Tuning a minibinder against a DUF6968 protein

The target is a DUF6968 domain-containing protein from Sorangium cellulosum.

Target sequence: MENVWAERKLTFIPHGSDERFFLFVWLGRPYTEPGKVWRVDLEIQQGTDEPLRTHASGDDSMQALQTALAAIPGLLSKWRDRGRLTWEGSDGTGFGD

Starting binder sequence: DDEEKEVTVSLDKDGKPDEKEMKEVKKEVKKEALKKGRPVAFKAKVKKDGKEYSFYVIYTLKLKYAITVSEDPDFEVPNYNV

Modelled complex:
């Protein structure tokens, strides 16, 4: 992601495995064009895999940010279905999941 | 586990996902989030001019409504959190 504004590094521990992967969550600087909605880019990447790339939209930059932050726990669900997520050594992601 | 939940949604005349169909998607994602006790996301797909676009519908337990984020830079998806 270009223009990274915020990052969180999680650890993904697949069920039934000794392997561990980094899971990066990136959030970009809010942006817009004249006459357009505001956007915040949001990416989630396991290791060096192709990242999940999304964007949230809003009527202003604050609303786009709020939507992006609120979306993260749900987007992490496919990893939570297949393993554990930890942040800084503790269970959970710190995103209020 | 090996099935990602995907739904196909029609576009209205303004090029936005159909509100009636999205209301049903929102009900289903809420059901799944409540069942799992955590936020979940469904992947939704639309077709426009022969091209397929994807977005996620996410139910947040804390906010108690569904939100959307788009997977495609060329597609804006309305927020359905009202």
């Amino acid at each position: 992601m270009e223009n990274v504004w915020a990052e969180r590094k999680l650890t993904f521990i697949p069920h039934g495995s000794d392997e561990r992967f980094f899971l990066f969550v990136w959030l970009g600087r809010p942006y817009t064009e004249p006459g357009k909605v505001w956007r915040v880019d949001l990416e989630i990447q396991q290791g060096t895999d192709e990242p999940l790339r999304t964007h949230a939209s809003g009527d202003d930059s604050m609303q786009a940010l709020q939507t992006a932050l609120a979306a993260i726990p749900g987007l992490l669900s496919k990893w939570r279905d297949r393993g554990r997520l930890t942040w800084e050594g503790s269970d959970g992601t710190g995103f209020g999941d | 586990d090996d099935e990602e939940k995907e739904v196909t949604v029609s576009l209205d005349k303004d090029g936005k996902p159909d509100e009636k169909e999205m209301k049903e998607v929102k009900k289903e994602v809420k059901k799944e989030a409540l069942k799992k006790g955590r936020p979940v996301a469904f992947k939704a797909k639309v077709k426009k001019d022969g091209k397929e676009y994807s977005f996620y519908v996410i139910y947040t337990l804390k906010l108690k409504y569904a939100i959307t984020v788009s997977e495609d830079p060329d597609f804006e998806v309305p927020n359905y959190n009202v």

All structures and effects on binding described here are computed predictions, not measurements.

Relative to the starting binder, E71W with D72K is predicted to strongly disfavor complex formation. Originally, binder E71 only brushes target L52, R53 and T54, and binder D72 grazes target H55. The mutant cannot be placed reliably on the target, so its contacts offer no explanation. The starting design remains the current lead.

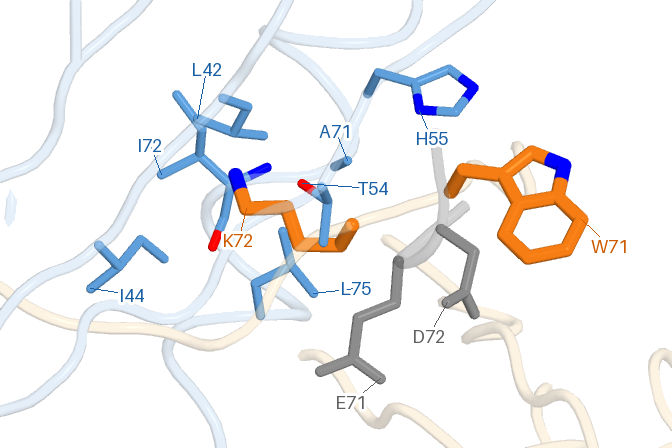
E71W and D72K laid onto the earlier pose near target T54, H55 and L75, with old side chains gray, new ones orange and target residues blue. Each close-up shows one of several predicted models, with close polar atoms joined by dashes; the discussion ignores those that don't recur across predictions.

The next mutant carries T60N and I67V, and the predicted call is enhanced binding. On the binder's third strand, T60 rests against target A70, whereas N60 hydrogen-bonds to its backbone. On the fourth strand, the smaller V67 keeps isoleucine's contacts with target helix residues T67, A70 and A71. The new bond or a closer fit may be responsible, and both replacements are carried forward.

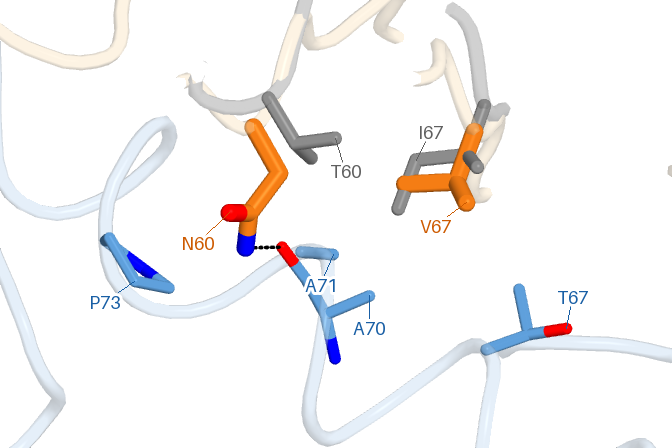
T60N and I67V beside target T67, A70, A71 and P73.

Swap in E3W and the design is expected to bind more strongly. The loop glutamate has no stable partner, but tryptophan lies against target L52, L75 and K78, and neighboring binder D2 gains a salt bridge to that lysine. The broad ring probably helps by covering the leucines' nonpolar surface. W3 joins the current lead.

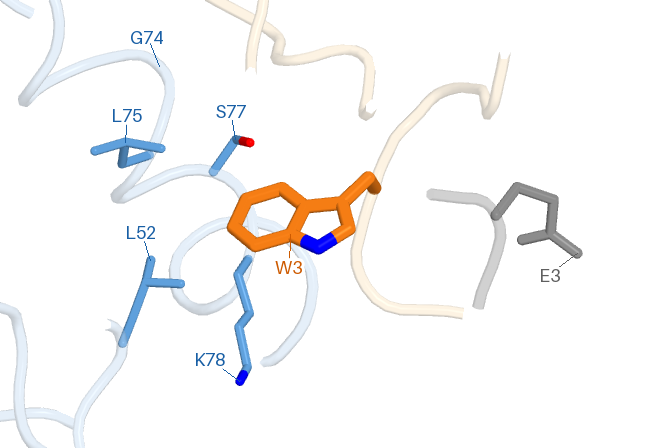
E3W, with the old binder laid onto the new pose, near target L52, L75 and K78.

Compared with the current lead, N60V with E76W is predicted to make complex formation far less favorable. Valine touches target A70 but cannot supply asparagine's hydrogen bond. In a binder loop, W76 spreads over target K36, V37, R39 and H55, giving up the salt bridge to R39. Either lost polar interaction could matter, and the pair is dropped.

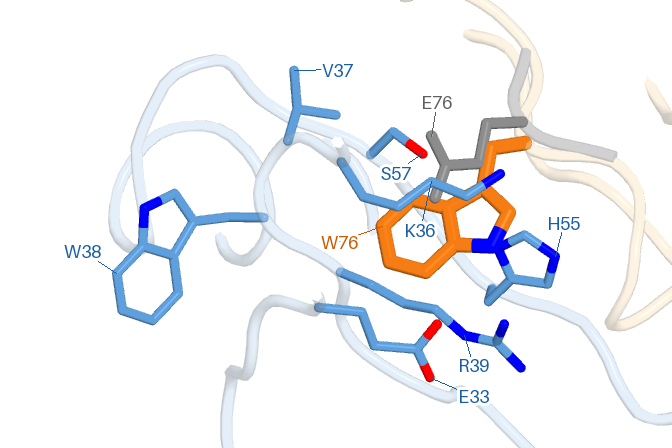
E76W among target K36, V37, R39 and H55.

For V67Y with E71Q, the prediction is sharply reduced binding. Binder Y67 keeps target T67 and A70 but loses A71, as does binder V69, while position 71 stays marginal. Tyrosine may be too bulky to sit against this helix, though its effect is not isolated. The current lead stands.

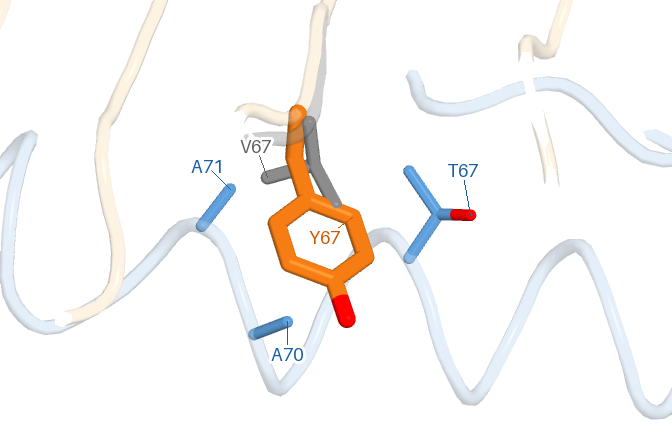
V67Y facing target T67, A70 and A71.

Put in V67F and E76W, and the modelled binder ends up much weaker. F67 retains valine's partners, but binder I58 loses target G74 and binder V69 loses target H55 and A71, suggesting that the ring props the sheet away. W76 hydrogen-bonds to target S57 yet again forfeits the bridge to target R39. Neither replacement is kept.

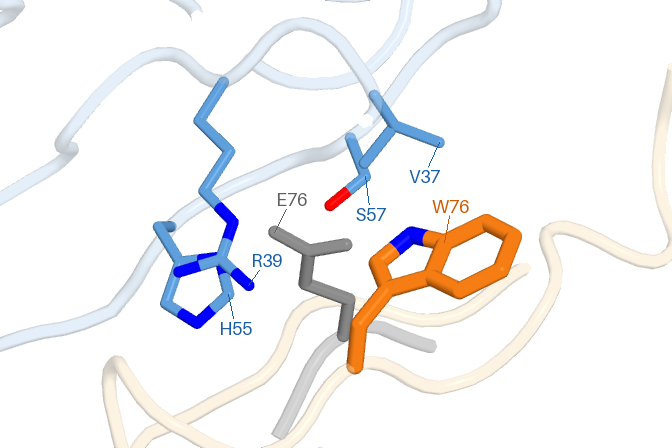
E76W near target V37, R39, H55 and S57.

Against the current lead, P39L with V69H is computed to heavily disfavor the complex, and is set aside. Binder P39 normally meets target P73 and D97, while binder V69 nestles among target T54, H55, A56, A71 and L75. The mutant has no trustworthy bound arrangement, so a poor fit of polar histidine between strand and helix is only a guess.

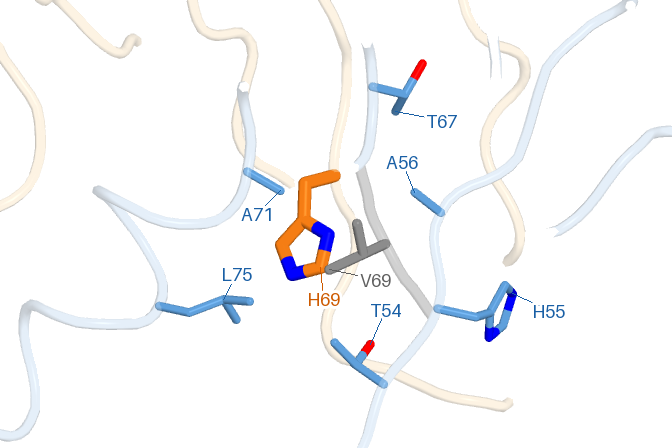
V69H amid target T54, H55, A56, A71 and L75.

Next come R38Y and A41H, with a predicted reduction in binding. Y38 trades arginine's salt bridge to target D81 for a hydrogen bond. On the second strand, A41 only skims target G74 and S77, whereas H41 hydrogen-bonds to both. However, binder W3 loses all its packing, which may outweigh these gains. The current lead is unchanged.

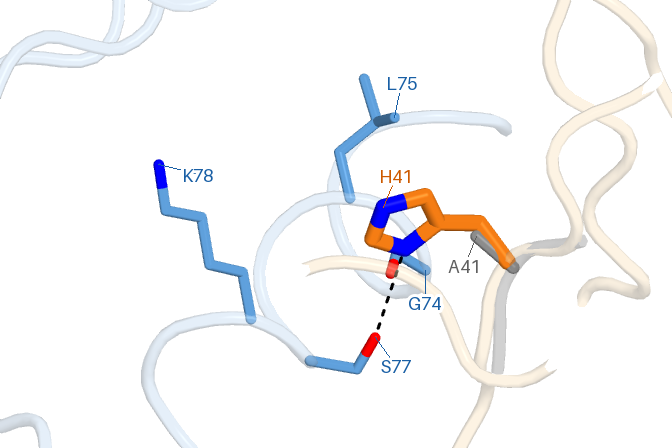
A41H beside target G74, L75, S77 and K78.

Introduce A41Q and K62R, and the expected result is a far weaker binder. Q41 reaches target L75, while binder W3 loses both target leucines, and R62 loosens lysine's contact with target G96. As with histidine, a larger residue at binder position 41 seems to compete with W3 for space. This mutant is discarded.

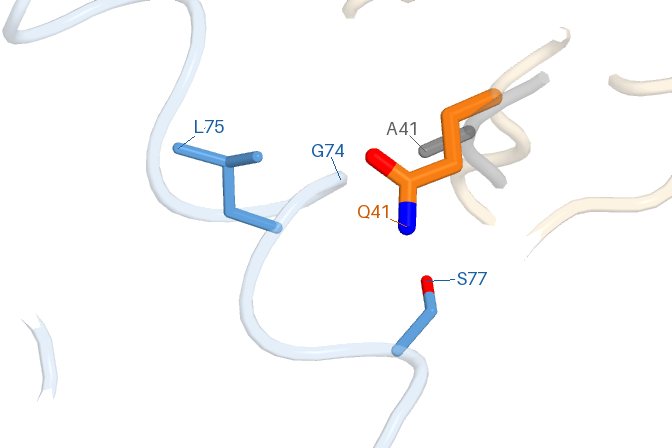
A41Q near target G74, L75 and S77.

Relative to the current lead, P39S with T68A is predicted to favor complex formation. Like proline, S39 touches target P73, but it also hydrogen-bonds to target D97 through both backbone and side chain. Serine offers donors that proline lacks, a plausible advantage beside aspartate. Binder position 68 only grazes target T67 either way. Both replacements are adopted, their separate contributions unknown.

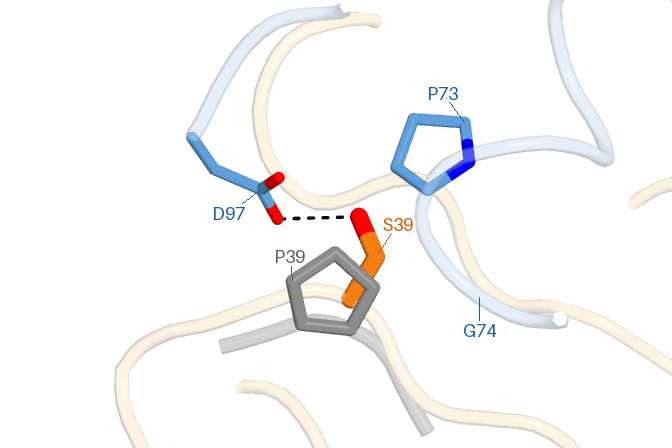
P39S with target P73, G74 and D97.

The mutant with D1N and K36E draws a prediction of essentially unchanged binding. At the binder's tip, N1 turns a glancing contact with target R82 into a backbone hydrogen bond. In the binder's helix, E36 loses lysine's salt bridge to target D81. These effects may cancel or both be small, and the current lead stays.

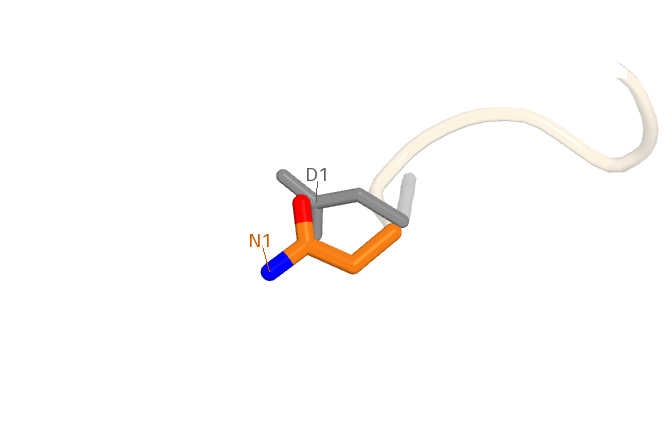
D1N, with no target residue close enough to draw.

Swap in D1S and K26M, and the design becomes a stronger binder in the prediction. Position 1 still only brushes target R82, and helix position 26 has no lasting target contact before or after. Binder V69 regains target A71, but the contacts do not clearly explain the improvement. This mutant becomes the current lead.

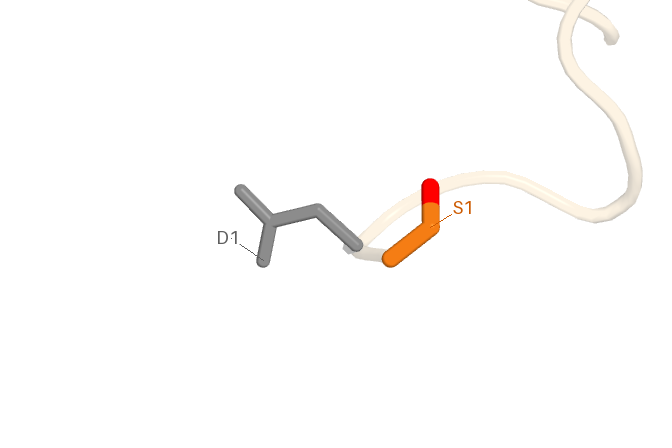
D1S, with no target residue in drawing range.

Compared with that lead, W3E with N60D is predicted to disfavor the complex. E3 abandons target L52, L75 and K78, and binder D2 loses its bridges to target K78 and R82. D60 lacks asparagine's amide donor and no longer bonds to the backbone of target A70. Both losses plausibly contribute, and W3 and N60 stay.

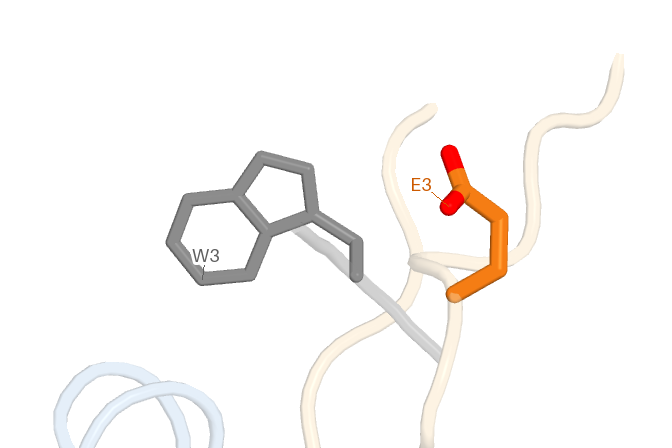
W3E, with the old binder laid onto the new pose and no target residue near enough to show.

For S70G with E76D, the computed call is little effect on binding. G70 loses serine's packing against target H55 but preserves their backbone-to-backbone hydrogen bond, which needs no side chain. The shorter D76 still bridges to target R39 and adds a bond to target S57. The preserved bond and bridge probably explain the tolerance. The current lead is retained.

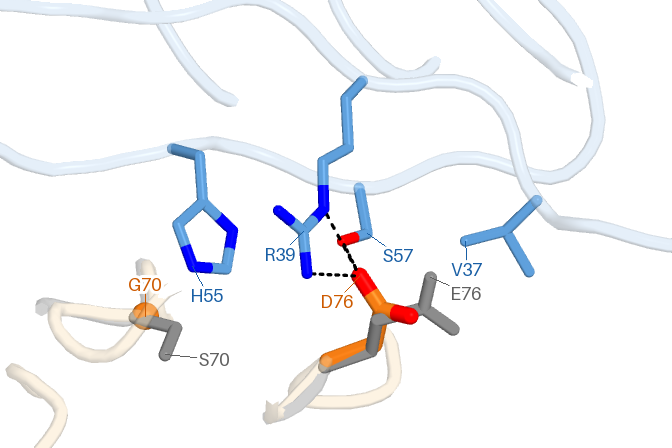
S70G and E76D beside target V37, R39, H55 and S57.

Make the replacement L63F, and the design is expected to bind much like the current lead. Either side chain leans on target A70 from a binder loop, and the ring finds no additional partner. L63 remains.

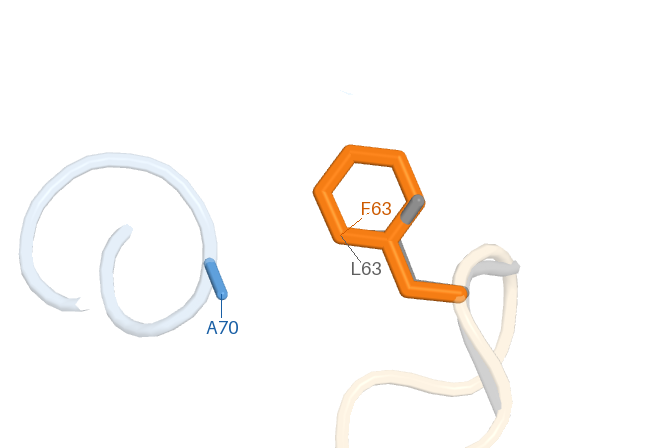
L63F next to target A70.

Relative to the current lead, V40H with V77F is modelled as disfavoring complex formation. H40 turns a faint contact with target S77 into packing and a hydrogen bond, while F77, like valine, hardly reaches target S57. Elsewhere, binder I58, V69 and D72 lose contacts with target G74, A71 and H55, respectively, suggesting a costly shift in seating. The pair is left out.

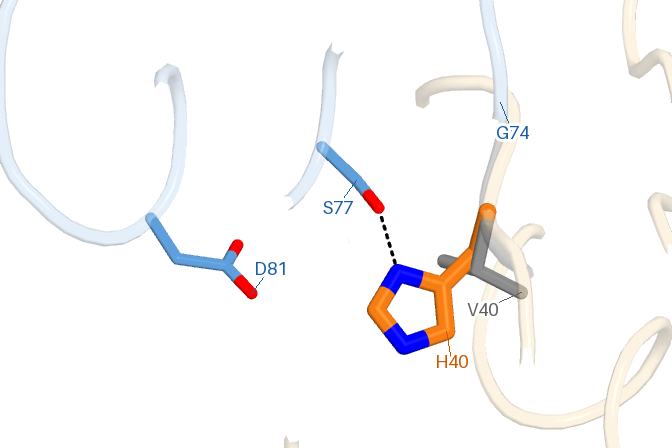
V40H near target G74, S77 and D81.

Now take W3N with S70D, where the prediction is greatly reduced binding. D70 keeps the backbone pairing with target H55, bonds further to that residue and bridges to target R39. But N3 leaves the target patch that tryptophan covers, and binder D2 again loses its salt bridges. This fits an important role for W3, although D70 may carry its own cost. Neither is adopted.

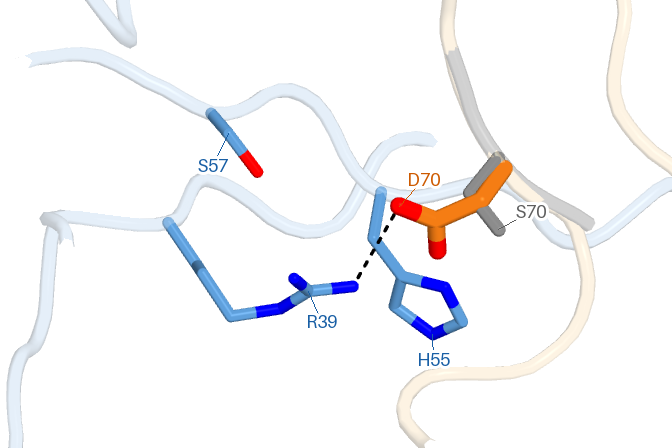
S70D with target R39, H55 and S57.

Swap in V29A and Y65K, and predicted binding stays about level with the current lead. Helix position 29 has no steady target partner in either form. K65 gives up tyrosine's contact with target A70, which appears dispensable. The current lead holds.

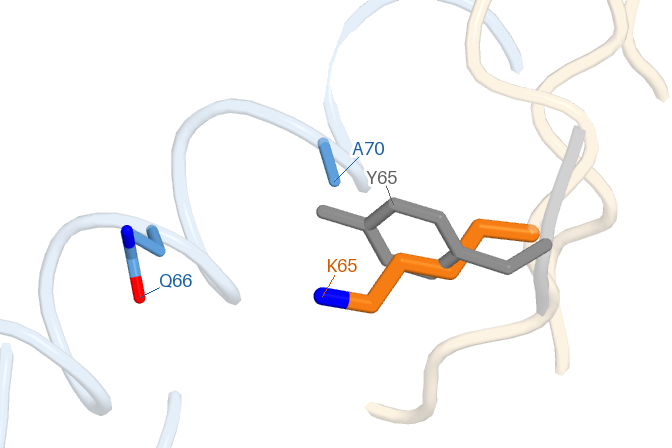
Y65K beside target Q66 and A70.

The best design overall combines D1S, E3W, K26M, P39S, T60N, I67V and T68A. It is predicted to bind far better than the starting design, with a confidently modelled interface.

Final binder sequence: SDWEKEVTVSLDKDGKPDEKEMKEVMKEVKKEALKKGRSVAFKAKVKKDGKEYSFYVIYNLKLKYAVAVSEDPDFEVPNYNV

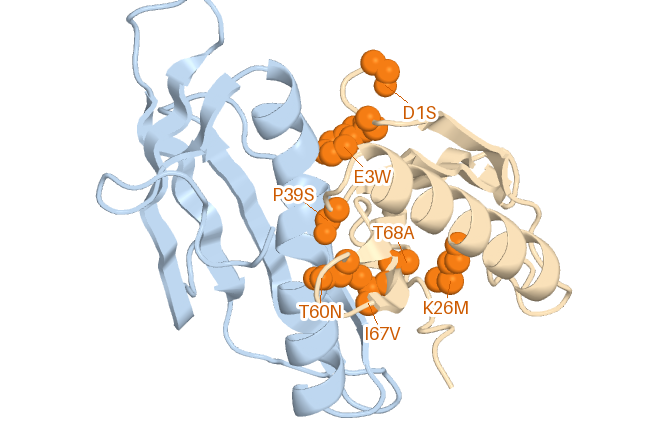
The final complex, with the target pale blue, the binder pale orange and side chains that differ from the start as orange spheres.

Against this target, the predictions favor a largely nonpolar sheet face, with binder Y56, I58, V67 and V69 covering the target's L52 to A56 strand and the helical surface from T67 to L75. Tryptophan at binder position 3 extends that cover and is the only improvement isolated as a single replacement. Around this core, they favor hydrogen-bond donors at binder 60 and 39, namely asparagine for the backbone of target A70 and serine for target D97. An acid at binder 76 suits target R39, and either serine or glycine at binder 70 maintains backbone pairing with target H55. Binder positions 63 and 65 appear tolerant.

With the caution that these replacements come in pairs, the predictions argue against aromatics at binder 67 or 76, histidine at 69, larger side chains at 41, and glutamate or asparagine in place of W3. They also suggest that a new hydrogen bond is a poor trade when established packing is lost along with it.